# Editing a minibinder against a hydrogenase maturation protease

Target, a hydrogenase maturation protease from Pseudomonadota: MSTAKILIFAYGNPGRGDDALGPELTAAIELEKLPDVECQTDMQLQVEHVIDLMDRELILFIDADASCAEPFHFSEISGAKDDSYTSHAMTPHALLHAYRTVYKTDPPPAFLLRIRGFQFELGSPMSVKASSNLDAATVFVRNLSMEKTISFWRESVSQGYITRSE

Starting minibinder, 81 residues: HLSRKERGKLTASEMLQERIRDIEEAGDLSIEETAEVLANQILRLAASLVPGDIIEEAVRAVRESEDPKEVARRFIRRYLQ

A model of the two together, with the target as the first chain:
Amino acid sequence: MSTAKILIFAYGNPGRGDDALGPELTAAIELEKLPDVECQTDMQLQVEHVIDLMDRELILFIDADASCAEPFHFSEISGAKDDSYTSHAMTPHALLHAYRTVYKTDPPPAFLLRIRGFQFELGSPMSVKASSNLDAATVFVRNLSMEKTISFWRESVSQGYITRSE
Amino acid sequence: HLSRKERGKLTASEMLQERIRDIEEAGDLSIEETAEVLANQILRLAASLVPGDIIEEAVRAVRESEDPKEVARRFIRRYLQ
Repeated sequence: MSTAKILIFAYGNPGRGDDALGPELTAAIELEKLPDVECQTDMQLQVEHVIDLMDRELILFIDADASCAEPFHFSEISGAKDDSYTSHAMTPHALLHAYRTVYKTDPPPAFLLRIRGFQFELGSPMSVKASSNLDAATVFVRNLSMEKTISFWRESVSQGYITRSE
Repeated sequence: HLSRKERGKLTASEMLQERIRDIEEAGDLSIEETAEVLANQILRLAASLVPGDIIEEAVRAVRESEDPKEVARRFIRRYLQ
């Protein structure tokens, strides 16, 4: 079987309230059966996930974020060494760096969607506000998945600054 | 053909070795800071690849050592290669 051109990789713990945002989004996209789109979901990124990045044209990482602006923030990312002293889960930036380290070539173009969440307690349901942000993010990701081009994805990144005037 | 787990171990090995080299080149961390960084890297990179009791012992050994880099190198050789 050939590898799908687009990989959507969401991570989060669905048992921790709004940390379910990523997993819920990939579940919704999987139901649409879009051609050349593969969804993967895990509770967190692991170093072994570098193999899943191979042979892709576009990669989308999806995560819940407690601090970004609503409804979500979309950016293109690159590999970066771990810039934290904490033992927290692997970031998509670190995974892209690991890819470069192991395969000795640049990873495919990668993007990060951070969906604004509010409540992350174990056993909590997703909050109403996070569900609204999920709906908006789902429409956005569907559009990315249908267009399938790096130029469209890059045009969809939040730019804001060009239109600013006094 | 390497399994997903075997390939993961090779990746974790390369990443941990890179961090050790970076610590050596920068030379600006105390022994305690080095131990904490390397313990956290072992947890982040290897916890899904190596049995949990071995991870706990490795983390403790790194944190208690006067030479955390050497303890981390030994962990790589024994469990990630």

The site combined a helical face, including target V47, E48, I51, D52, H97, A98 and V102, with a loop spanning K81 to M90. Binder helix 1 lay mostly along the helical face, while helix 2 followed the loop.

All structures and effects on binding were computed, not measured. Each round edited the parent, meaning the best design so far.

## The helical face and the approach to target D82

In round 1, E18H was predicted to perform worse than the parent. The glutamate had rested against target H97 and hydrogen-bonded to it. Histidine may have been a poorer partner, but the variant could not be placed reliably.

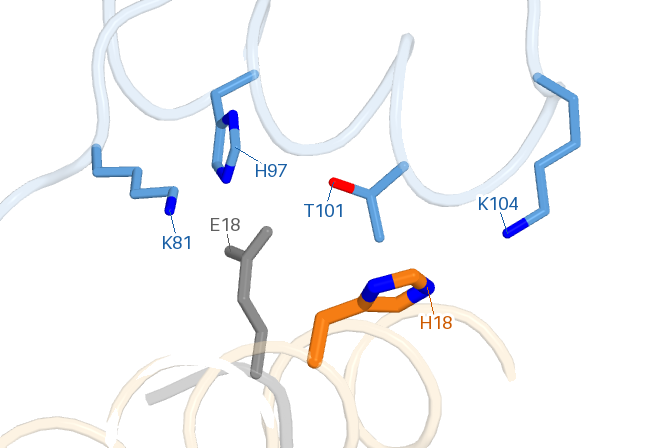
E18H with target K81, H97, T101 and K104, showing the old side chain in gray, the new in orange and target residues in blue. Only one of the repeated predictions is pictured each time, with dashes for its possible hydrogen bonds; a bond that most other predictions lack is treated as absent in the text.

The predicted affinity of Q41K came out far behind in round 2. Binder Q41, on helix 2, had only grazed target D82. Lysine might seem a natural partner for that acid, but no dependable pose emerged to explain the loss.

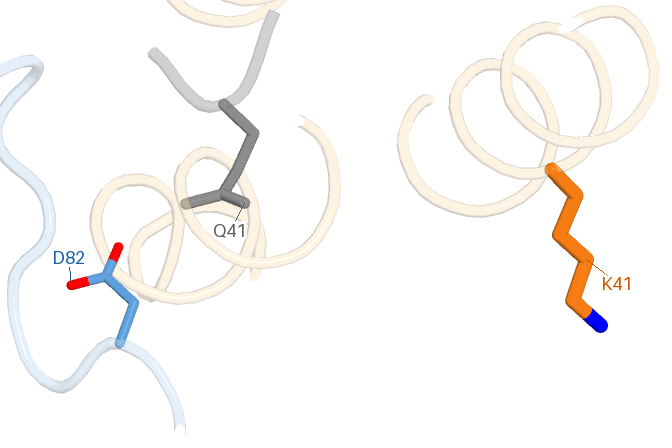
Q41K laid onto the parent's pose, with target D82.

Round 3, L49Q, sent predicted affinity sharply down. This binder loop leucine had lightly touched target V47 and E48. Its nonpolar surface may have mattered, although the variant's placement was uncertain.

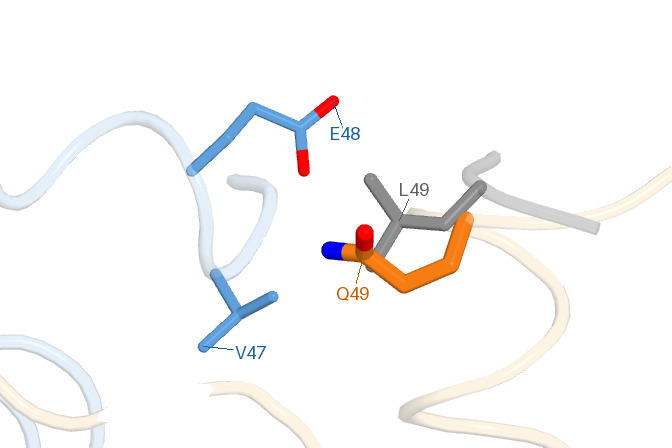
L49Q laid onto the parent's pose, with target V47 and E48.

In round 4, R19Y was predicted to perform far worse than the parent. The helix 1 arginine had hydrogen-bonded to the backbone of target D82. Tyrosine perhaps could not reproduce that bond, though there was no reliable pose to check.

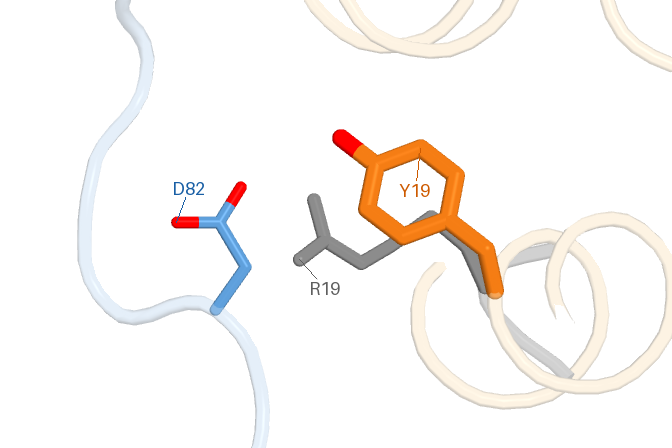
R19Y laid onto the parent's pose, with target D82.

Round 5 combined R4Q and L49R, and modelled affinity came out far behind. Binder R4, on helix 1, had leaned on target E48 and formed a salt bridge with D52, which neutral glutamine cannot make. With L49 also replaced and the pose unresolved, neither edit could be blamed alone. The starting design remained the parent.

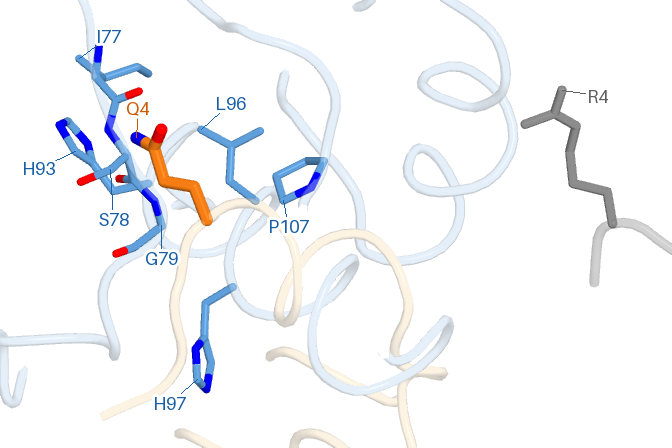
R4Q laid onto the parent's pose, with target residues including I77, H93, L96 and H97.

## Target H88 to M90

Round 6, R44Q, moved predicted affinity up and gave a new parent. On helix 2, the arginine had formed a salt bridge with target D82 and hydrogen-bonded to the backbone of T86 and H88. Glutamine instead hydrogen-bonded to D82 and the A89 backbone while nestling against H88 and M90, suggesting that fit mattered more here than charge. Elsewhere, binder L29 reached target Y85, and binder R4 lost its packing against target E48.

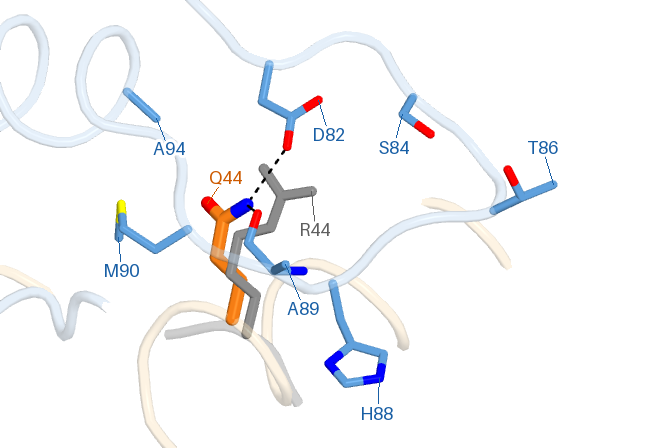
R44Q with target D82, T86, H88, A89 and M90.

In round 7, Q44H was predicted to perform worse than the parent and was dropped. Histidine bonded to the backbone of target H88 and touched A89 and M90, but gave up the D82 bond. Binder L45 also lost contact with target V47, and binder S48 its bond to target Q46. The rigid ring may have disturbed the neighbouring fit.

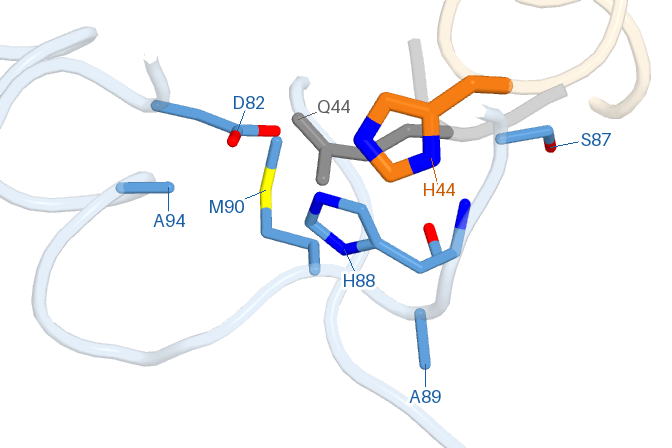
Q44H with target D82, H88, A89 and M90.

Round 8 paired E14L with Q44M, and predicted affinity came out ahead, so both were carried forward. Binder position 14, on helix 1, only brushed target T101 before and after. Methionine gave up glutamine's hydrogen bonds and lay against target H88, A89 and M90. A flexible nonpolar chain plausibly suited that surface, but neither edit was tested alone.

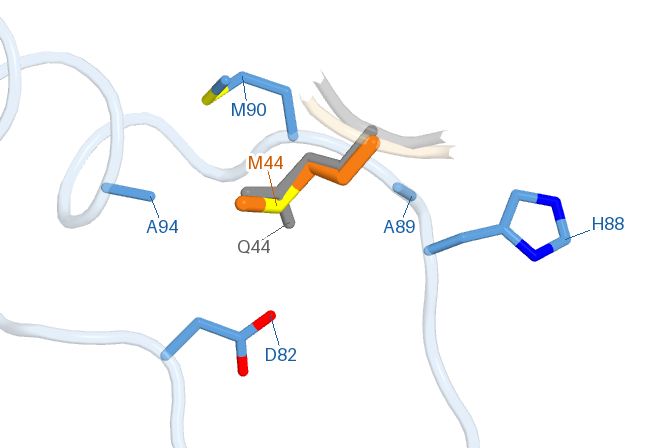
Q44M with target D82, H88, A89 and M90.

## Around target V47 and the Y85 loop

Round 9, A12W with M15Y, left predicted affinity about level, and neither helix 1 edit was kept. Where alanine had skimmed target V47, tryptophan pressed against V47 and E48 and hydrogen-bonded to E48. Tyrosine kept methionine's contacts with target A98 and T101, trading H97 for V47 and V102. Binder R4, T11 and L14 gained contacts, but binder E18 lost its target K81 packing and H97 bond, and binder M44 lost target H88. These changes may have cancelled out.

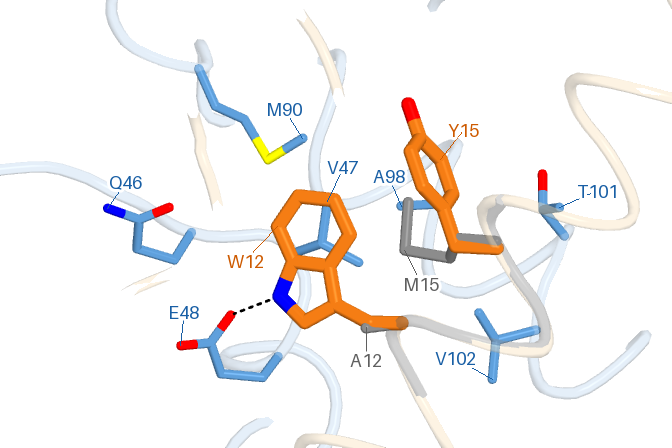
A12W and M15Y with target V47, E48, A98, T101 and V102, the old binder laid onto the new pose.

In round 10, E33M was predicted to perform on par with the parent and was not kept. The helix 2 glutamate had scarcely reached target Y85. Methionine settled against it, but the closer contact brought no clear benefit.

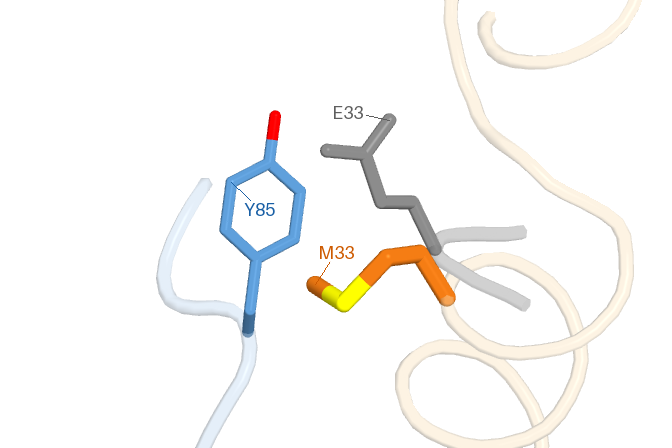
E33M with target Y85.

The computed affinity of A12Y came out far behind in round 11. Alanine had just reached target V47, and the variant had no trustworthy pose. Bulk alone was a weak explanation, since tryptophan had been tolerated here alongside M15Y.

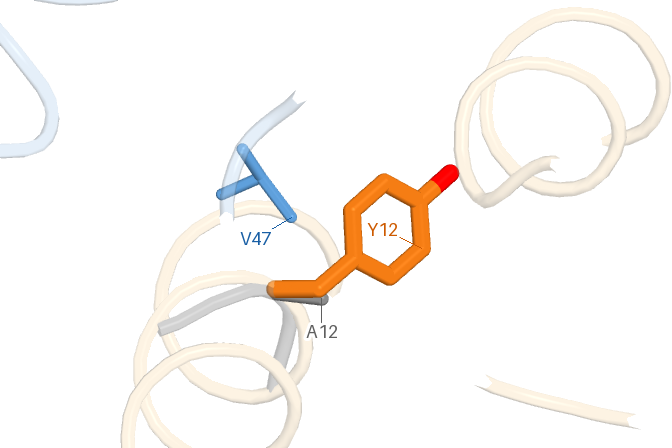
A12Y with target V47.

Round 12, M44F, sent predicted affinity steeply down. Methionine had fitted against target H88, A89 and M90, whereas this variant could not be confidently positioned. Together with Q44H, this suggested that rings fitted the spot poorly.

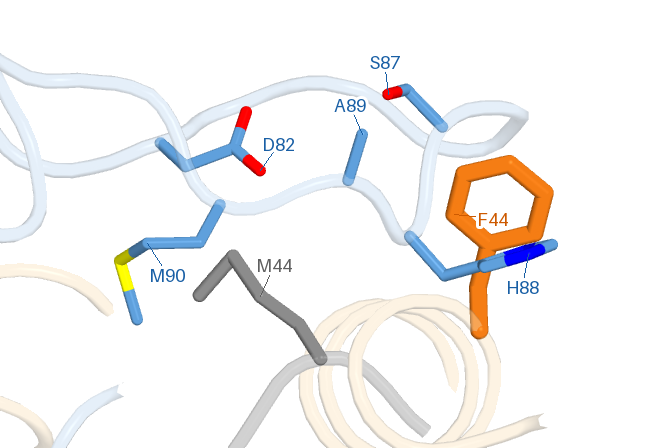
M44F laid onto the parent's pose, with target H88, A89 and M90.

In round 13, G8R was predicted to perform far worse than the parent. The helix 1 glycine had sat just within reach of target V47 and E48. Arginine may have crowded the helical face despite the nearby acid, though its placement was uncertain.

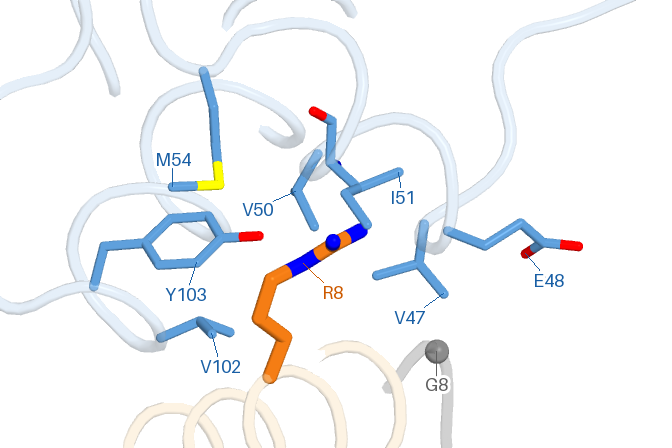
G8R laid onto the parent's pose, with target V47, E48, V50 and I51.

Round 14 combined E33R and L43M on helix 2, and predicted affinity came out about even. Arginine lay against target Y85 more fully than glutamate had, while methionine took over leucine's contact with target H88. Both positions seemed tolerant, and the parent stayed.

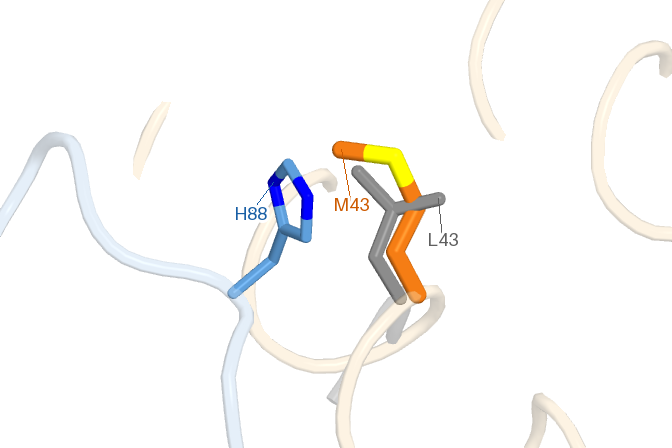
L43M with target H88.

Round 15, E36I, brought a large fall in predicted affinity. The helix 2 glutamate had made only glancing contact with target Y85, and the variant had no reliable pose. The contacts did not explain the loss.

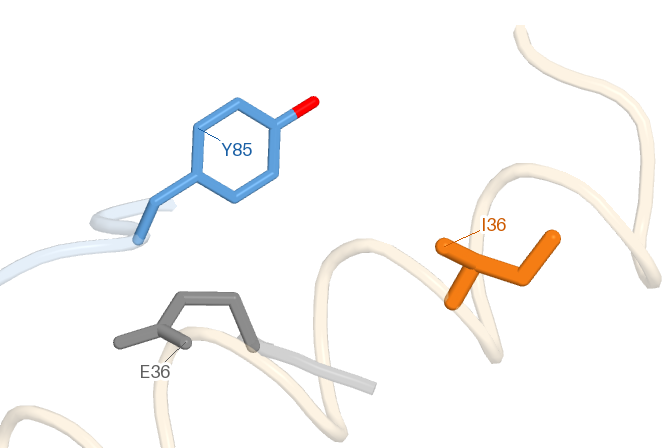
E36I laid onto the parent's pose, with target Y85.

## Target I51 and V102

In round 16, R7I was predicted to perform far better than the parent and was carried forward. The helix 1 arginine had rested on target I51, while isoleucine only brushed V50 and Y103. The gains lay nearby: binder R4 settled against target E48 and I51, and binder L10 against target V102. The shorter, nonpolar side chain may have let the helix sit better on this largely hydrophobic patch.

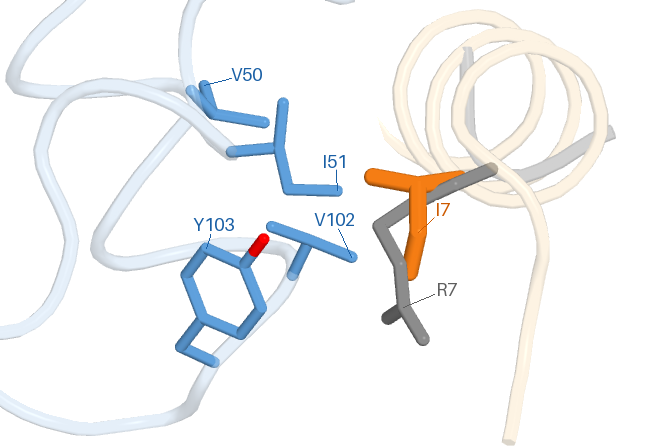
R7I with target V50, I51, V102 and Y103.

## Helix 2 along the target loop

The predicted affinity of M44V came out about even in round 17, so methionine stayed. Valine still met target H88, A89 and M90, although binder N40 and L43 lost contact with target H88, and binder L45 with target V47. A smaller aliphatic residue apparently sufficed.

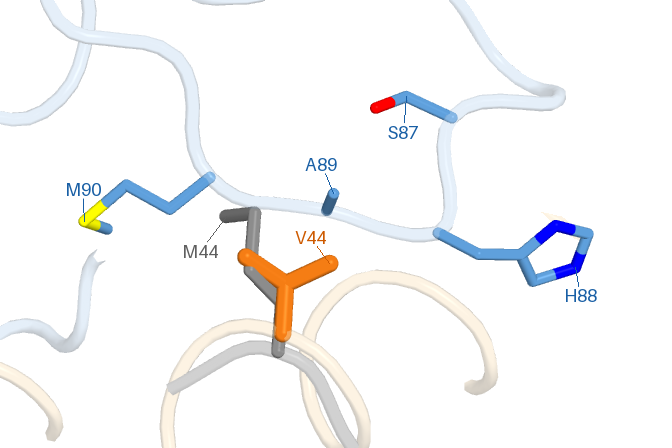
M44V with target S87, H88, A89 and M90.

Round 18, N40M, sent predicted affinity far down. Asparagine had hydrogen-bonded to the backbone of target Y85 and rested against H88. Methionine lacks that amide group, a plausible cause, though the variant's pose was unresolved.

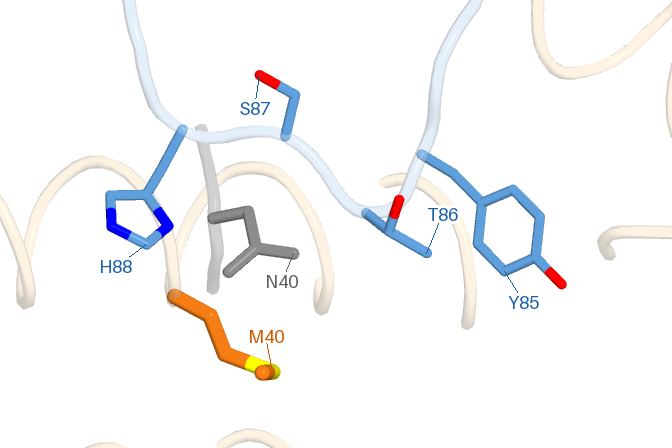
N40M laid onto the parent's pose, with target Y85, T86, S87 and H88.

## The whole interface

The best design came from round 16 and carried R7I, E14L and R44M. It was predicted to bind far better than the start, with a confidently modelled interface.

Its sequence: HLSRKEIGKLTASLMLQERIRDIEEAGDLSIEETAEVLANQILMLAASLVPGDIIEEAVRAVRESEDPKEVARRFIRRYLQ

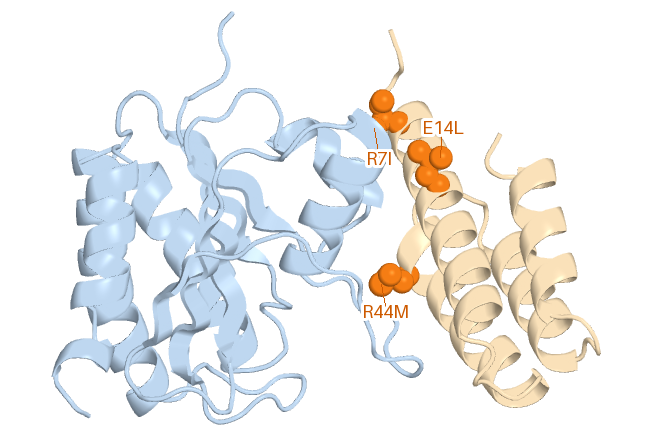
The final complex, with the target pale blue, the binder pale orange and side chains that differ from the start as orange spheres.

On the target's helical face, the predictions favored isoleucine over arginine at binder position 7, with binder L10, T11, L14, M15 and L45 covering target V47, A98, T101 and V102. Polar contacts framed this patch: basic binder R4 met target D52, acidic binder E18 and D22 met target K81, and E18 also bonded to target H97. Binder S48 bonded to target Q46 and E48.

Along the target loop, they favored keeping binder N40 bonded to the Y85 backbone, with an uncharged, nonaromatic side chain such as methionine or valine at binder position 44. Binder V37 and L43 supplied nonpolar contact with target Y85 and H88, respectively.

The predictions argued against rings at binder position 44, the lone A12Y edit, and the replacements tried for binder E18, R19 and N40. They also favored caution at binder G8, E36, Q41 and L49, where slight contact did not mean a residue was safe to change.